Client: The target is a contact-dependent growth inhibition system immunity protein from Avibacterium.

Target sequence: MILIQKNREFIFISSYIKRGPLAFKDPDQVFNYLPIDISSSELGRLARDKLNKSKWIDDVFIFNKILMSEKVQSSQKNHEKELKTRFGYKTKRAIYQYMDFLVITIDSEEISIEPSHQYGLASYTGVQDKDGEIIEFKYPLDIKDDELGNAINEAFKYCTSIYK

Starting binder: MSEINPNFLIADSDDPDEVRQSIAEYKAELRRLIDSGDRSPQNIGKMNSLRMAIAFLTGHLARLLS

Computed backbone of the complex, before any changes:
């Protein structure tokens, strides 16, 4: 599982550690902010790299020990602090008002991309279609990097927000 | 369906029973830490992580059931 975030200034890709219904951001993230005009081929390559580095932990003891660790707790604050320092954001509103998110998952059969609906400054959920079904886009595991990058860029067009 | 807190957590399940079971597991662990009487910053930090996970999954469950 990875999270891709995009605003007017940057794209950022985060790897996640997952068990069952819960995932948390991998605390070992490097803060490599991507330009919004990054090529589809490079975007797809980097997204695949982050997917391959993402972790699934079945052992509840190991998962909970990491989740409750000081490293994970401090990493939550470090990303917002880094954004404020690097881009000069003063408030949560400045960070998130125009921030879109995609959730990307991989299993044994497919890659799935889920666009997000912003219903609060730091609160996002799935996008519903006219029938109330959650919008998601599915691709074969062997999708090429440029096709994956195009799929990511197309999925961002489906993101919605109460602030837009 | 996913729920995203961009600072920390994603909830990713369509099964309310899976989410309920996970909430129950985190509540039991939180109870164990409370009952230990350990007031160290490390244990307070662990309890806070569990409270955040419980609150987040509880919100996700409410959206699944709406």
């Amino acid at each position: 599982m990875i999270l891709i975030q995009k605003n007017r200034e940057f794209i950022f890709i985060s790897s996640y550690i997952k068990r069952g219904p819960l995932a948390f951001k991998d605390p070992d993230q490097v803060f490599n902010y991507l330009p919004i005009d990054i090529s589809s081929s490079e975007l797809g390559r980097l997204a695949r790299d982050k997917l391959n580095k993402s972790k699934w932990i079945d052992d509840v003891f190991i998962f909970n020990k990491i989740l409750m660790s000081e490293k994970v707790q401090s990493s939550q604050k470090n990303h917002e602090k880094e954004l404020k320092t690097r881009f000069g954001y003063k408030t949560k509103r400045a960070i998130y008002q125009y921030m879109d998110f995609l959730v990307i998952t991989i299993d044994s059969e497919e890659i799935s991309i889920e666009p997000s609906h912003q219903y609060g400054l730091a609160s996002y959920t799935g996008v519903q279609d006219k029938d109330g079904e959650i919008i998601e886009f599915k691709y074969p595991l062997d999708i090429k990097d440029d096709e994956l990058g195009n799929a990511i860029n197309e999925a961002f067009k489906y993101c919605t927000s109460i602030y837009k | 369906m996913s729920e995203i807190n961009p600072n920390f957590l994603i909830a990713d399940s369509d099964d309310p029973d899976e989410v309920r079971q996970s909430i129950a597991e985190y509540k039991a662990e939180l109870r164990r830490l409370i009952d230990s009487g350990d007031r160290s910053p490390q244990n307070i930090g662990k309890m806070n992580s569990l409270r955040m996970a419980i609150a987040f999954l509880t919100g996700h469950l409410a959206r699944l059931l709406s």

Consultant: All structures and outcomes here are computed predictions, untested by experiment.

Client: As a first step, does the binder mutation I4W give the target a stronger partner than the starting design?

Consultant: No, a far weaker predicted partner. I4, on the binder's first strand, rests against target L3, V103 and Y124 and pairs its backbone with Y124. Tryptophan keeps those contacts and adds target F101, E114, S116 and T125, but probably crowds the site.

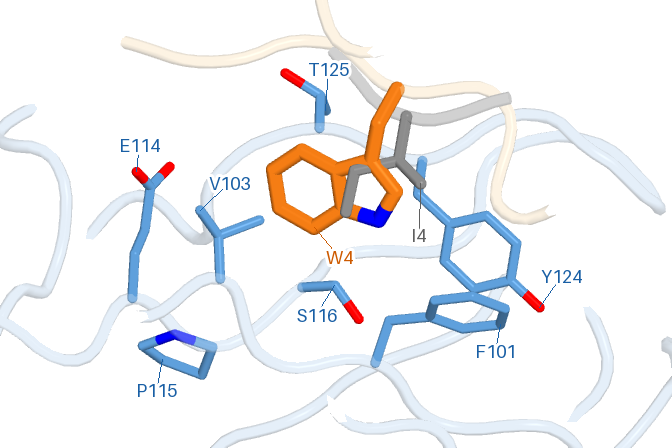
I4W, with the old side chain gray, the new one orange and target residues, including F101, V103 and Y124, blue. Only one of the repeated predictions is pictured each time, with dashes for its possible hydrogen bonds; the description keeps to bonds found in a majority of the models.

Client: Will D12P let the binder engage the target more strongly?

Consultant: No, far less strongly, by prediction. Binder loop residue D12 touches target M1 and K18 and makes a backbone hydrogen bond with P21. The variant cannot be placed reliably, so the cause is uncertain, but proline's rigid ring and missing amide hydrogen could disrupt that pairing.

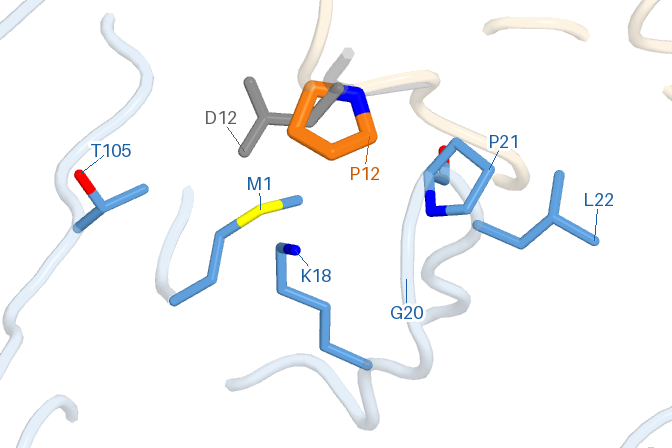
D12P beside target M1, K18 and P21.

Client: Is I4F better, worse or the same as the running best for binding?

Consultant: Worse, as modelled. Phenylalanine keeps isoleucine's contacts and adds target F101 and S116, but binder S2 and E3 lose hydrogen bonds to target E114 and T125. An aromatic ring may displace the neighboring residues.

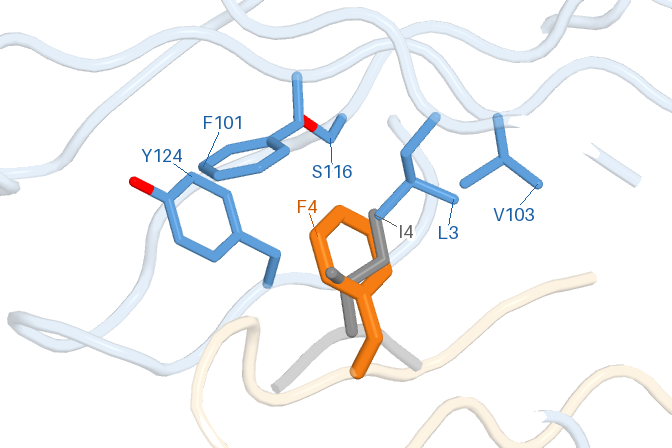
I4F among target L3, F101, V103 and Y124.

Client: What happens to binding if we go with A11E?

Consultant: Predicted binding gets much weaker. A11, on the binder's second strand, only grazes target P21. Glutamate presses against it, and binder F8 loses its backbone pairing with target K25. A larger, charged side chain seems to fit poorly.

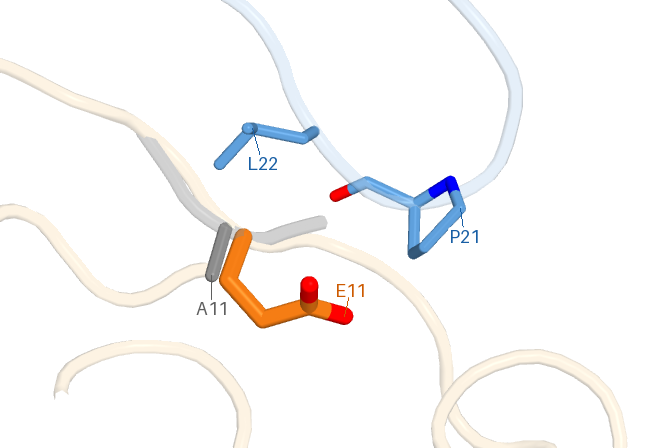
A11E beside target P21 and L22.

Client: Could you check whether S49M gives the target a stronger partner?

Consultant: Yes, a stronger predicted partner, and the new running best. On the binder's second helix, serine touches target M68, while methionine also reaches Q73. Its longer, nonpolar chain plausibly covers this helical patch better.

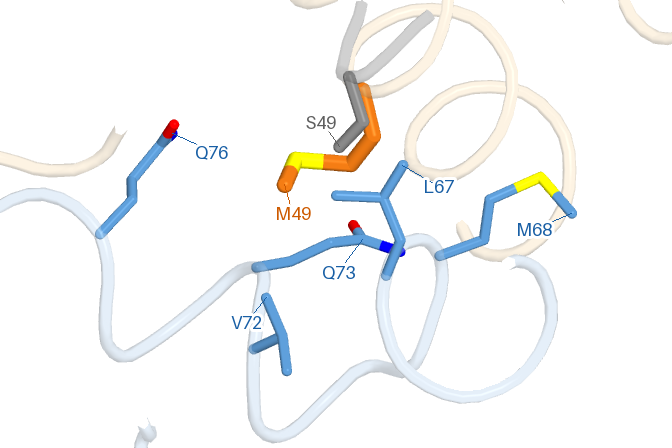
S49M facing target L67, M68 and Q73.

Client: Will adding S2D make the binder engage more strongly?

Consultant: No, less strongly in the prediction. Binder S2 touches target V103 and hydrogen-bonds with E114 and the G126 backbone. Aspartate trades all this for a backbone hydrogen bond to target T125, perhaps because E114 repels it.

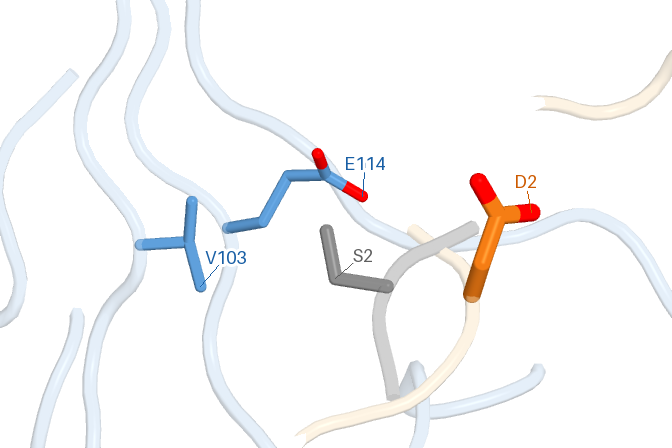
S2D near target V103 and E114.

Client: How does E3D compare with the running best?

Consultant: Better in predicted binding, so it is carried forward with S49M. On the binder's first strand, glutamate hydrogen-bonds to target Y119 and T125, whereas aspartate keeps only the T125 bond. Binder L9 regains a contact with target L22, but the contacts don't clearly explain the gain.

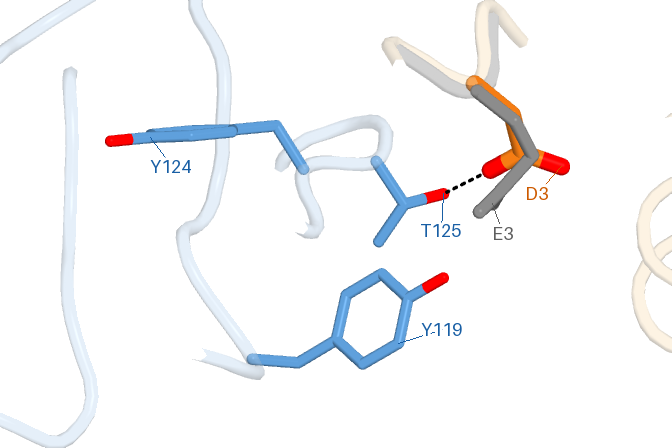
E3D near target Y119, Y124 and T125.

Client: What does I4L do to binding?

Consultant: Nothing really; predicted binding is roughly unchanged, so I4 stays. Leucine preserves isoleucine's contacts and adds target F101. Given the aromatic variants, this site appears to prefer a medium-sized aliphatic side chain.

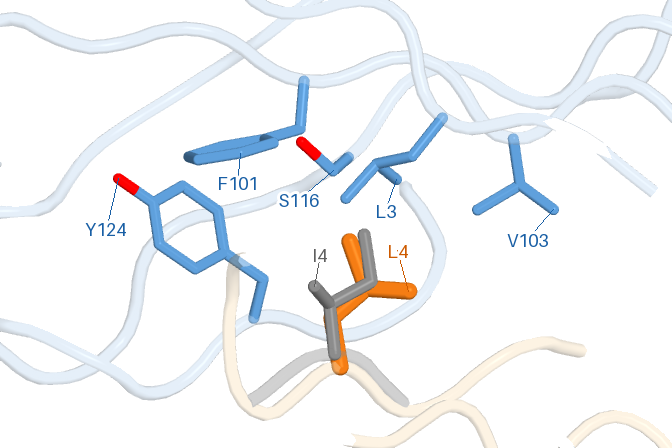
I4L among target L3, F101, V103 and Y124.

Client: Does F8G give the target a stronger partner?

Consultant: Yes, a stronger one as computed, and it joins E3D+S49M in the running best. On the binder's second strand, phenylalanine lies against target F24, L67, V72 and Q76 and pairs with the K25 backbone. Glycine instead makes a backbone hydrogen bond to target Y16, while binder I4 and I10 gain target F101 and V103, respectively. Removing the ring may let the strand settle differently.

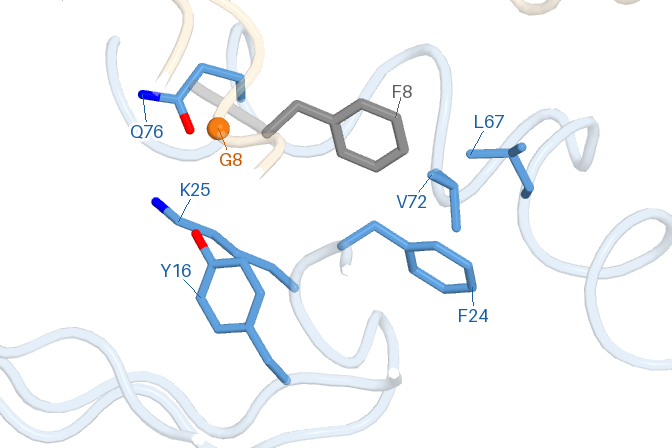
F8G with target Y16, F24, K25 and L67.

Client: Will E25D let the binder hold the target more strongly?

Consultant: No, about as strongly by prediction, so E25 stays. This glutamate on the binder's first helix forms a salt bridge with target R19. The shorter aspartate makes no lasting contact, suggesting the bridge contributes little.

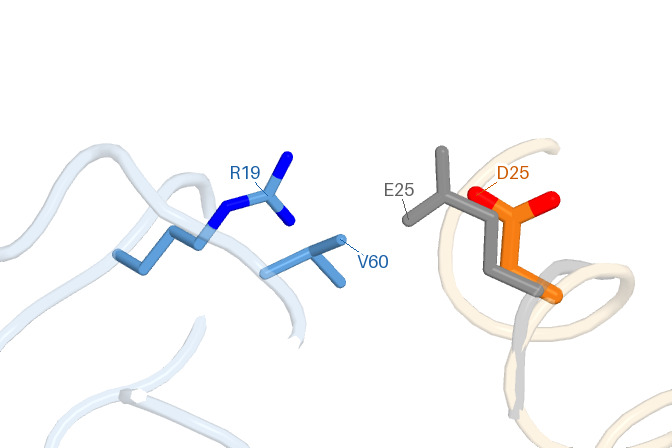
E25D near target R19 and V60.

Client: Is A11M better, worse or the same for binding?

Consultant: Far worse, as predicted. Where alanine brushes target P21, methionine leans on L22, and binder L57 loses its own contact with that leucine. Since glutamate also fares badly, size is the likely problem.

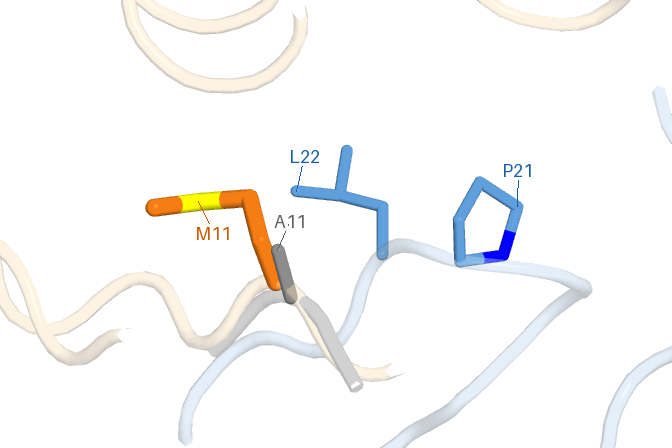
A11M beside target P21 and L22.

Client: What happens if we try S2D on the current running best?

Consultant: Predicted binding is roughly unchanged, and S2 stays. This time aspartate retains the contact with target V103 and the backbone bonds to E114 and G126, although serine's side-chain bond gives way to a like charge near E114. Its cost apparently depends on the rest of the binder.

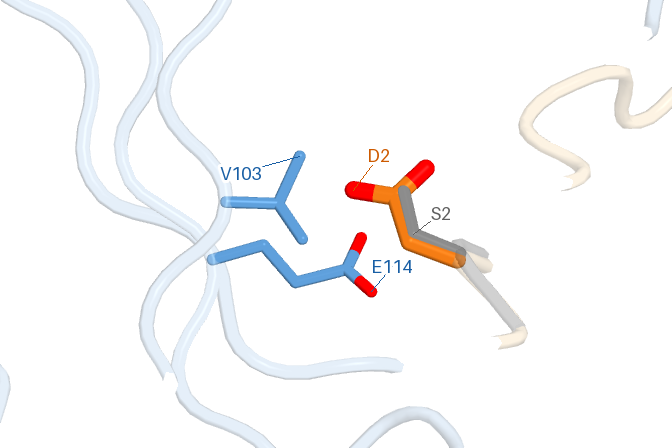
S2D beside target V103 and E114.

Client: Could you check whether S22G makes a stronger partner?

Consultant: No, an equivalent predicted partner, so it isn't kept. Serine on the binder's first helix sits against target P21, which glycine hardly reaches. That small contact seems dispensable.

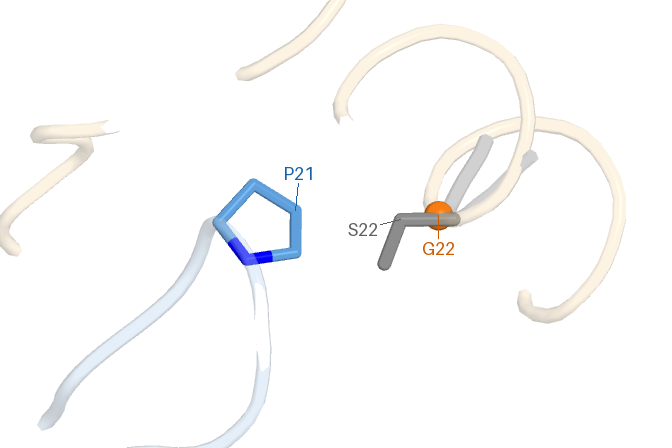
S22G next to target P21.

Client: Will R63F let the binder engage more strongly?

Consultant: No, about as strongly as modelled, so R63 stays. Near the end of the binder's second helix, arginine skims target Y119 and T125, and phenylalanine skims Q128 and I134. The position looks peripheral.

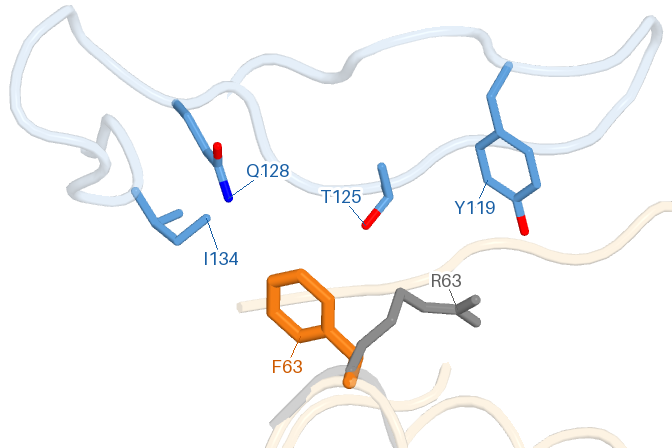
R63F with target Y119, T125, Q128 and I134.

Client: Is the reversal D3E better, worse or the same?

Consultant: The same in predicted binding, so D3 stays. Both residues hydrogen-bond to target T125, and glutamate also rests against it. Aspartate's advantage at the earlier step may therefore depend on context.

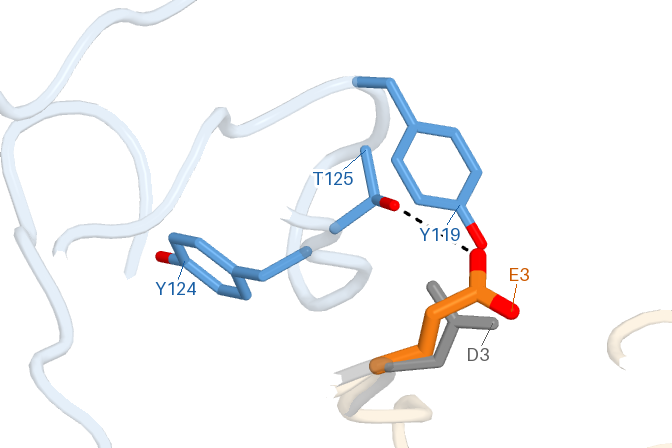
D3E near target Y119, Y124 and T125.

Client: What happens to binding with K46R?

Consultant: It is expected to stay roughly unchanged, and K46 remains. From the binder's second helix, both lysine and arginine lie against target M68, so either long side chain seems adequate.

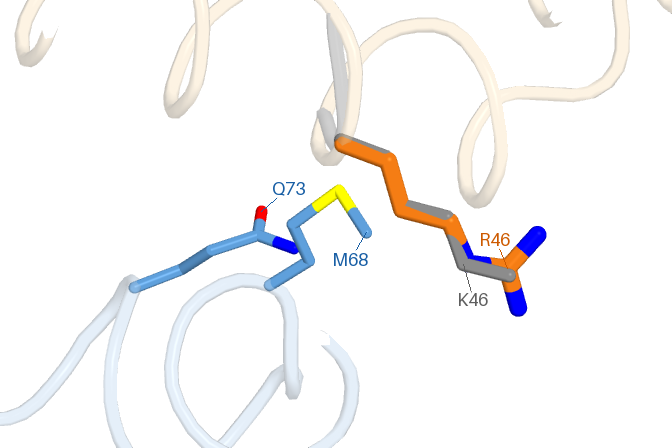
K46R facing target M68 and Q73.

Client: Which design is best overall?

Consultant: E3D+F8G+S49M, predicted to bind far better than the start.

Its sequence: MSDINPNGLIADSDDPDEVRQSIAEYKAELRRLIDSGDRSPQNIGKMNMLRMAIAFLTGHLARLLS

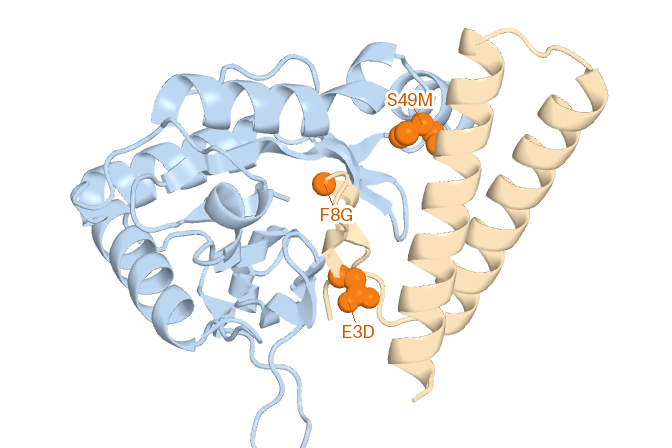
The whole final complex, with the target pale blue, the binder pale orange and side chains that differ from the start as orange spheres.

Client: What does this target want from a binder?

Consultant: The predictions favor backbone pairing from binder S2, I4, I10 and D12 to target G126, Y124, A23 and P21, respectively. Nonpolar contacts surround it, with binder L9, F56 and L57 against target L22, though those binder positions are not varied here.

On the binder, they favor isoleucine or leucine at 4, glycine over phenylalanine at 8, alanine at 11, and methionine at 49, facing target L67, M68 and Q73. Serine is the safer choice at 2, and either acidic residue serves at 3 in the final design. Positions 22, 25, 46 and 63 tolerate the mutations tried. The predictions argue against aromatic rings at 4, large side chains at 11 and proline at 12.